Interviewer: How does a nanobody hold on to exposed β-strands, where greasy side chains lie among charges and backbone groups that need hydrogen-bond partners? That is the problem at this site on a bacterial 8-oxo-dGTP diphosphatase.

The target is: MSDQIDISKLHSVIVNAVVEKDGKILISQRSFDEGHEGGKWTIPGGKIDKTERNIFNIVEKTCAREVDEKTGIKIKEDVQLITNNTFIRSNGQHVIALICLCHWESGEALTLKDTIGVK

The starting nanobody is: QVQLVESGGGLVQPGGSLRLSCAASGFTISNAAMGWYRQAPGKQRELVARFNPFFGIYYADSVKGRFTISGDNAKNTVYLQMNSLKPEDTAVYYCNALNIFGPYLSDVEDYWGQGTQVTVSS

Folding the sequences together gives this model.
């Protein structure tokens, strides 16, 4: 009996944080060192944080963490799910993306390890 | 190939009106955050108005109540109606598209038109 997990039957959940400031939208540039997709501009985002039990507001917390890690910007607590999308990665993994409206609170964009430009 | 082509600029007297047009090709405007920026000589480019399908419409404080952004999806064209023009509105106006809502996440592309001159003579 095979113990292998069929990745094509798994869903990954990610968030994308559309950070608004005065009509502008925060985008960041992927590192050129990332092989494929290096250098492309994207909306900050990443996998939902793994948690122990009994954590409320994981979507909001993940948005705040991803934006902070990639750009140095802090967002306000009011995060709103505005839409969702699905796609399939090249390895067959299904992805559900939660696209959230976020609002800038403080900070200026920085170049961080997996991010080489911000706008 | 994405193109943004602005038109409708010109010379106008204070208090006058102009309507700028931005004809888009190579993408559908309903899938993008469309905006108008302006840049006066010696100044930084500033966002004047932006339509975002999720967030609605933004206007800079300096133009609220005087300028209106609108779109015509059938013509794939965005407009900026500029009323009650002032000498400080003199600038090159640029159409901008931020294409963030395609069929896949995040291959965000930022497109600019060539600009159209608006001059408000005092």
């Amino acid at each position: 009996m095979s113990d292998q997990i069929d990745i094509s039957k798994l869903h990954s959940v990610i968030v994308n944080a559309v950070v608004e400031k005065d009509g502008k939208i925060l985008i960041s540039q992927r590192s050129f060192d990332e092989g494929h997709e290096g250098g492309k501009w994207t909306i900050p985002g990443g996998k939902i944080d793994k948690t122990e039990r009994n954590i409320f507001n994981i979507v909001e917390k993940t948005c705040a963490r991803e934006v902070d890690e990639k750009t140095g910007i802090k967002i306000k607590e009011d995060v709103q799910l505005i839409t969702n999308n699905t796609f399939i990665r090249s390895n067959g993994q299904h992805v559900i993306a939660l696209i959230c409206l976020c609002h800038w609170e403080s900070g200026e964009a920085l170049t961080l390890k997996d991010t080489i430009g911000v706008k | 190939q994405v193109q943004l082509v602005e038109s409708g600029g010109g010379l106008v007297q204070p208090g006058g009106s102009l309507r700028l047009s931005c004809a888009a090709s190579g993408f559908t405007i309903s899938n993008a955050a469309m905006g108008w920026y302006r840049q006066a000589p010696g100044k930084q480019r500033e966002l004047v108005a932006r339509f975002n399908p999720f967030f609605g419409i933004y206007y800079a404080d300096s133009v609220k109540g005087r300028f209106t952004i609108s779109g015509d999806n059938a013509k794939n064209t965005v407009y900026l109606q500029m009323n009650s023009l002032k000498p400080e509105d003199t600038a090159v106006y640029y159409c901008n598209a931020l294409n963030i809502f395609g069929p896949y996440l995040s291959d965000v592309e930022d497109y600019w038109g060539q600009g159209t001159q608006v001059t408000v003579s005092s």

Designer: Its CDR2 lies against target residues including G23 and I82, while CDR3 reaches W41 to I43 and K119. Numbering is sequential along each chain. The structures and binding effects here are inferred by computation, not observed. Each step mutates the best binder so far, the parent sequence.

Interviewer: In CDR3, Y104 grazes the target's F87, and S106 its R30, W41 and T42. What is the expected outcome of Y104→W + S106→K?

Designer: Probably diminished binding, so the parent sequence stays. The variant cannot be placed reliably. Added bulk, or a positive charge near the target's R30, could be responsible.

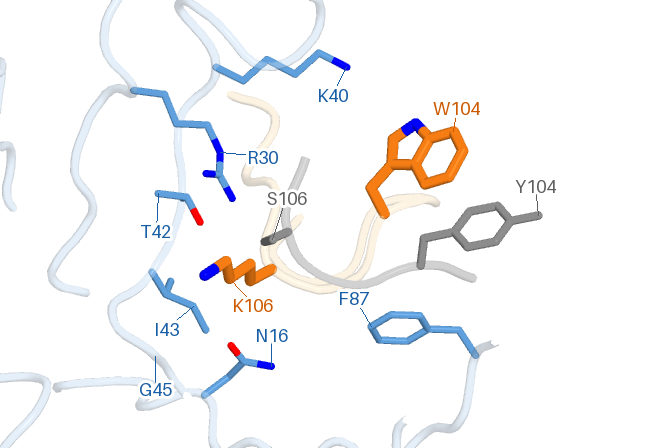
Y104→W + S106→K near target R30, T42 and F87, with old side chains gray, new ones orange and target residues blue. Throughout, dashed lines are the polar contacts of just the one model drawn; the text follows the consensus of the predictions, so the two can differ.

Interviewer: A33 in CDR1 and N52 in CDR2 brush the target's I25, while L105 in CDR3 rests on its N16 and I99. Should A33→I + N52→Y + L105→P bind worse?

Designer: No, it should bind better, and all three carry forward. The pose shifts, with I33 against the target's V18 and I25, Y52 on L101 and P105 on F87. The larger side chains plausibly fill hydrophobic space and proline may stiffen the loop, but their shares cannot be separated.

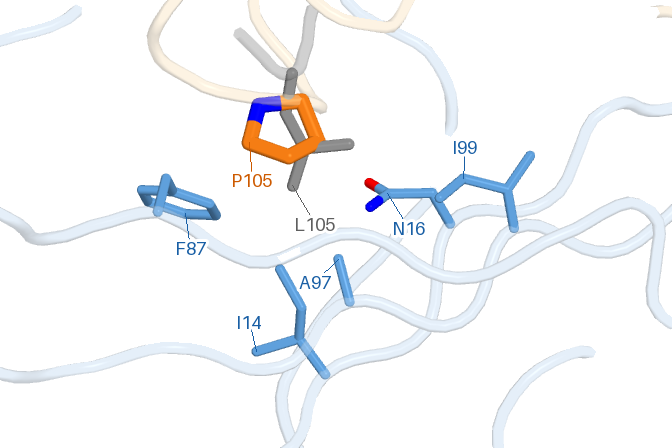
L105→P with target I14, N16, F87 and I99.

Interviewer: F55 in CDR2 now covers the target's Q80, I82 and L101, and D110 in CDR3 forms a salt bridge with its K119. What does F55→V + D110→Q do?

Designer: It is predicted to weaken binding, so we drop it. V55 no longer reaches the target's L101, and Q110 has no steady partner. Contacts gained elsewhere apparently fail to repay the lost packing and charge pairing.

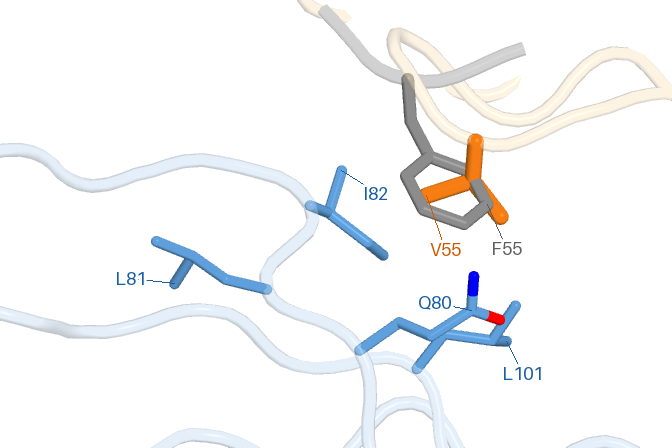
F55→V with target Q80, I82 and L101.

Interviewer: Starting from those same contacts, would F55→I + D110→F strengthen the grip?

Designer: No, predicted binding stays roughly where it was, and the parent sequence stands. I55 retains the target's Q80, I82 and L101 and adds L81, while F110 settles on its I27. Hydrophobic contact may offset the missing salt bridge.

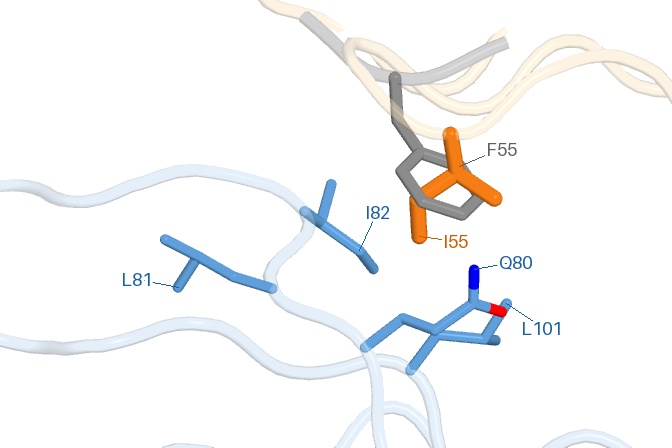
F55→I with target Q80, L81, I82 and L101.

Interviewer: V108 in CDR3 lies against the target's T42 and I43 and hydrogen-bonds to W41, backbone to backbone. F55 still covers the Q80 patch. What do you expect from F55→V + V108→Y?

Designer: Probably greatly diminished binding, and we discard it. No dependable pose emerges. Valine suits an extended, strand-like backbone, and tyrosine may be too large to let that pairing form, though F55→V could contribute.

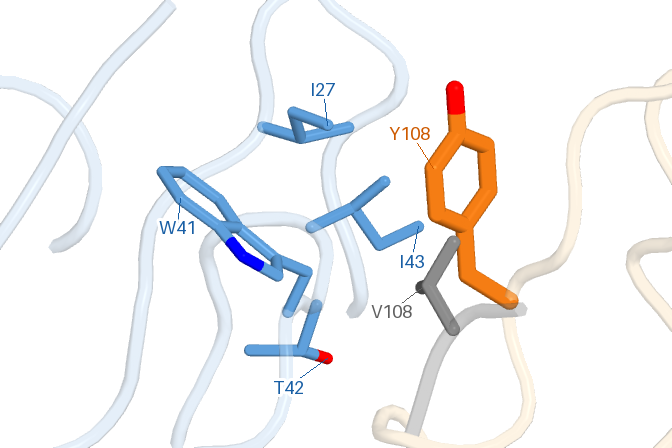
V108→Y with target I27, W41, T42 and I43.

Interviewer: R50 in CDR2 hydrogen-bonds to the backbone of the target's G23 and leans on I25. N96 in CDR3 has no steady target contact. Should R50→E + N96→S bind worse than the parent sequence?

Designer: Yes, far worse by prediction, so neither stays. The pose is uncertain, but glutamate cannot donate a hydrogen bond to a backbone carbonyl, and the target's E20 may repel it.

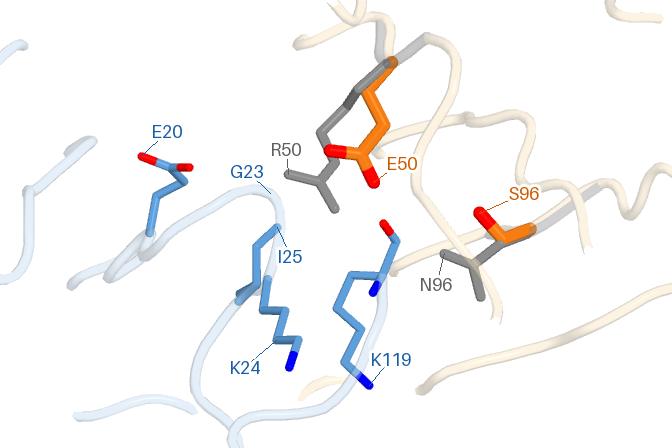
R50→E + N96→S laid onto the parent pose, with target E20, G23 and I25.

Interviewer: Alongside that same R50, Y52 sits on the target's L101. What does R50→K + Y52→H do?

Designer: It sharply weakens predicted binding and is set aside, again without a trustworthy pose. Lysine keeps the charge but lacks arginine's reach and flat hydrogen-bonding head. Histidine also offers less hydrophobic surface than tyrosine, so either could matter.

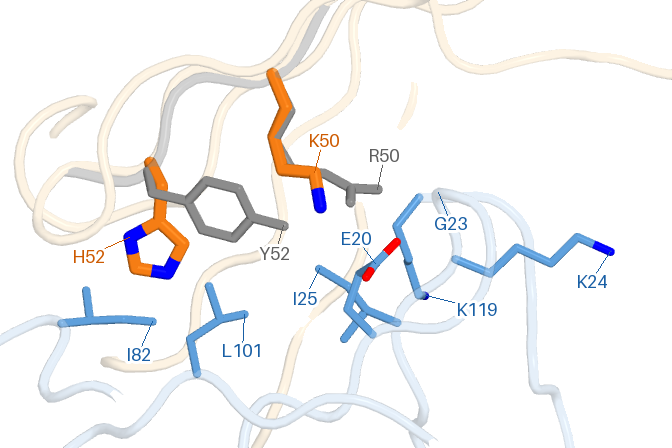
R50→K + Y52→H laid onto the parent pose, with target G23, I25 and L101.

Interviewer: In CDR3, N96 has no steady target partner, P103 skims the target's F87, and V108 pairs with its W41. Would N96→Q + P103→F + V108→Q strengthen the grip?

Designer: No, it should weaken it greatly, so the parent sequence stays. There is no reliable placement to inspect. Losing valine's compact fit is one suspect, and losing proline's restraint on the loop is another.

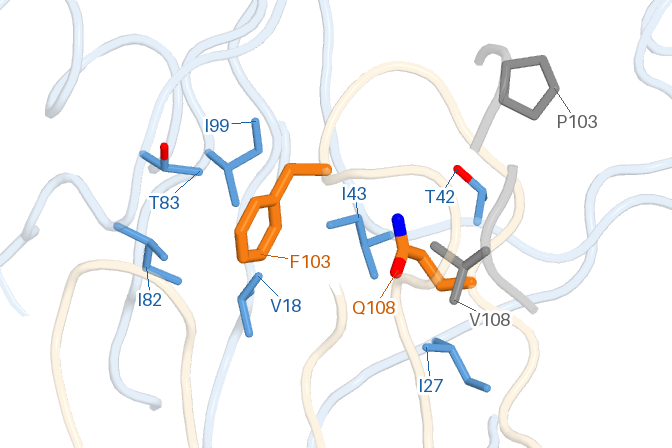
P103→F and V108→Q laid onto the parent pose, with target I27, T42, I43 and I99.

Interviewer: R50 bonds to the target's G23, and both it and L98 in CDR3 touch I25. What is the expected outcome of R50→Y + L98→I?

Designer: Probably diminished binding, and we leave it behind. The pose is unresolved. Tyrosine may be unable to reproduce arginine's hydrogen bond, though isoleucine's different branching could also disturb the packing.

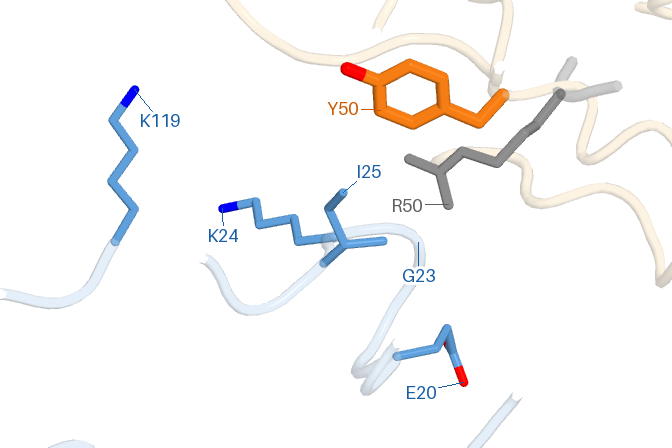
R50→Y with target E20, G23 and I25.

Interviewer: F54 in CDR2 rests on the target's T83, and Y104 now lies against its E37 and F87. Should F54→R + Y104→F bind worse?

Designer: No, it should bind better, and it becomes the parent sequence. R54 meets the target's I82 and F104 its H36, while the binder's I33 and P53 also gain I82. Arginine can pack with its stem and leave its charge in water, but the contacts don't reveal which mutation helps.

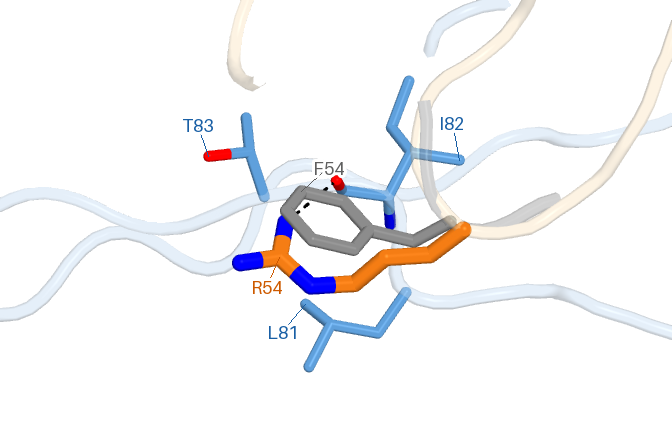
F54→R with the old binder laid onto the new pose, beside target L81, I82 and T83.

Interviewer: In CDR3, S106 now hydrogen-bonds to the target's N16, T42 and I43, and D107 forms a salt bridge with its R30. What does S106→R + D107→R do?

Designer: It weakens predicted binding and is not kept. R106 retains backbone bonds and reaches the target's P44 and G45, but comes close to K70. R107 loses the salt bridge and approaches the target's K40. Repulsion between like charges probably outweighs the added contact.

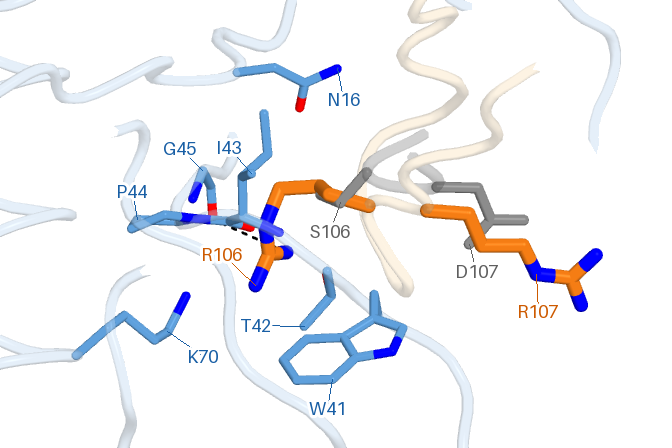
S106→R + D107→R with target N16, I43, G45 and K70.

Interviewer: Y58 in CDR2 touches the target's D22 and G23, bonding to the D22 backbone, and S106 has the hydrogen bonds you just heard. Would Y58→Q + S106→G strengthen the grip?

Designer: Yes, it is predicted to, and both carry forward. Q58 hydrogen-bonds to the target's E20. G106 keeps only the backbone pairing with the target's I43, while the binder's V108 gains contact with I27. Serine's hydroxyl seems dispensable, and glycine may let the loop settle, although Q58 could account for the gain.

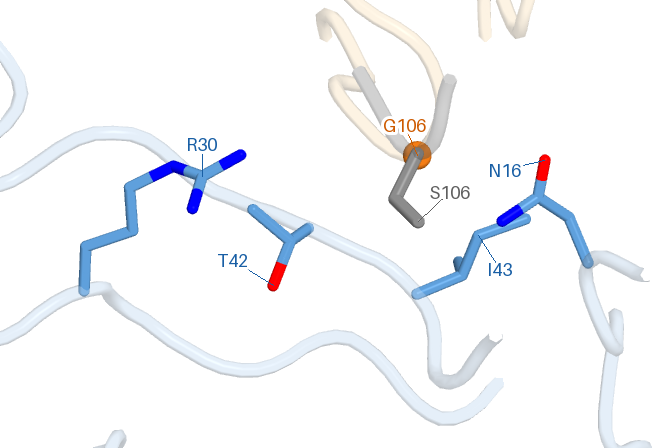
S106→G with target N16, R30, T42 and I43.

Interviewer: I33 sits on the target's V18 and I25, F104 grazes its E37, and D110 pairs with its K119. What do you expect from I33→L + F104→W + D110→H?

Designer: Probably diminished binding, so the parent sequence holds. L33 only brushes the target's V18 and I82, W104 rests on E37, and H110 trades the salt bridge for contact with I27 and W41. Since an earlier variant tolerates losing that bridge, the looser fit at 33 may matter too.

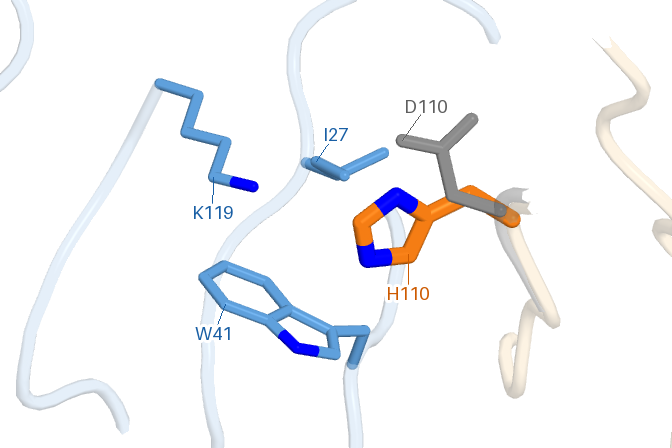
D110→H with target I27, W41 and K119.

Interviewer: R50 still holds the target's G23 and I25, and G106 pairs with its I43. Should R50→P + G106→R bind worse?

Designer: Yes, it should bind far worse, and we reject it. The pose shifts, P50 hardly reaches the target's G23, and Q58 loses hold of E20. R106 lands near the target's R30. Proline cannot donate the lost hydrogen bond, and charge repulsion likely adds to the cost.

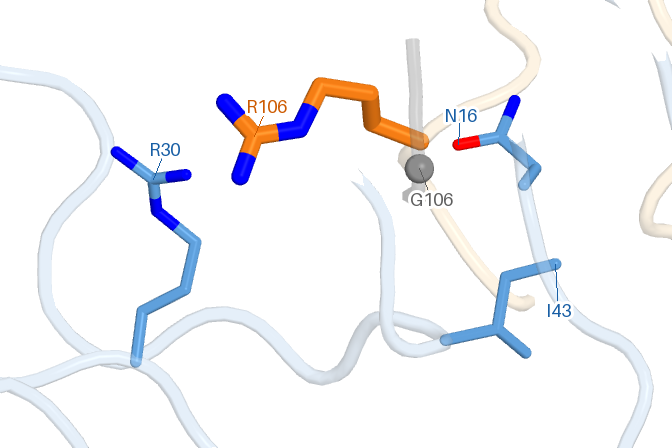
G106→R with target N16, R30 and I43.

Interviewer: G56 in CDR2 makes no steady contact, and I100 in CDR3 lies on the target's I99. What does G56→I + I100→L do?

Designer: It strengthens predicted binding, and both are kept. I56 reaches the target's Q80, and L100 stays on I99. The binder's P53 gains T83 and R54 regains I82, while F55 lets go of Q80 and L101. CDR2 may fit better after this rearrangement, though neither mutation is isolated.

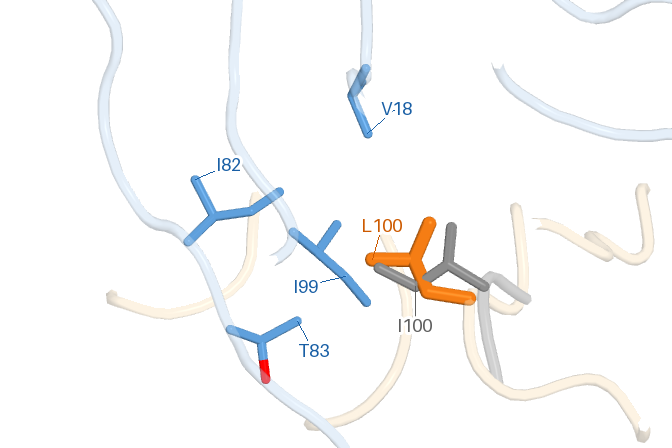
I100→L with target V18, I82, T83 and I99.

Interviewer: Which design comes out best overall?

Designer: That one. It is predicted to bind far better than the start, with a confidently modelled interface.

Its sequence is: QVQLVESGGGLVQPGGSLRLSCAASGFTISNAIMGWYRQAPGKQRELVARFYPRFIIQYADSVKGRFTISGDNAKNTVYLQMNSLKPEDTAVYYCNALNLFGPFPGDVEDYWGQGTQVTVSS

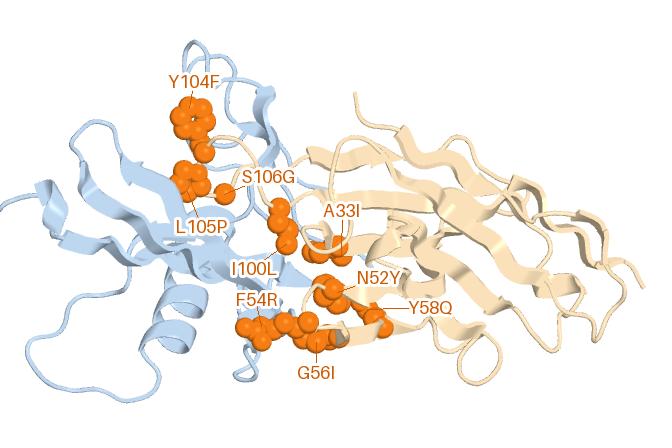
The final complex, with the target pale blue, the binder pale orange and side chains that differ from the start as orange spheres.

Interviewer: So what does this target want from a binder?

Designer: The predictions favor hydrophobic cover over its strands, bearing in mind that every step combines mutations. The binder's I33 and L98 cover the target's I25, while Y52, P53 and the stem of R54 gather around I82. I56 meets Q80, L100 meets I99, F101 lies along T83 to N85, and P105 touches I14 and F87.

They also favor well-placed polar anchors: the binder's R50 to the target's G23 backbone, Q58 to E20, and the acidic D107 and D110 to R30 and K119, though that last pair seems negotiable. Glycine at 106 and compact valine at 108 suit backbone pairing with the target's I43 and W41.

Avoid replacing the binder's R50 or V108, putting tryptophan at 104, or adding positive charge at 106 or 107, where the target is already basic. Every variant that does so is predicted to bind worse.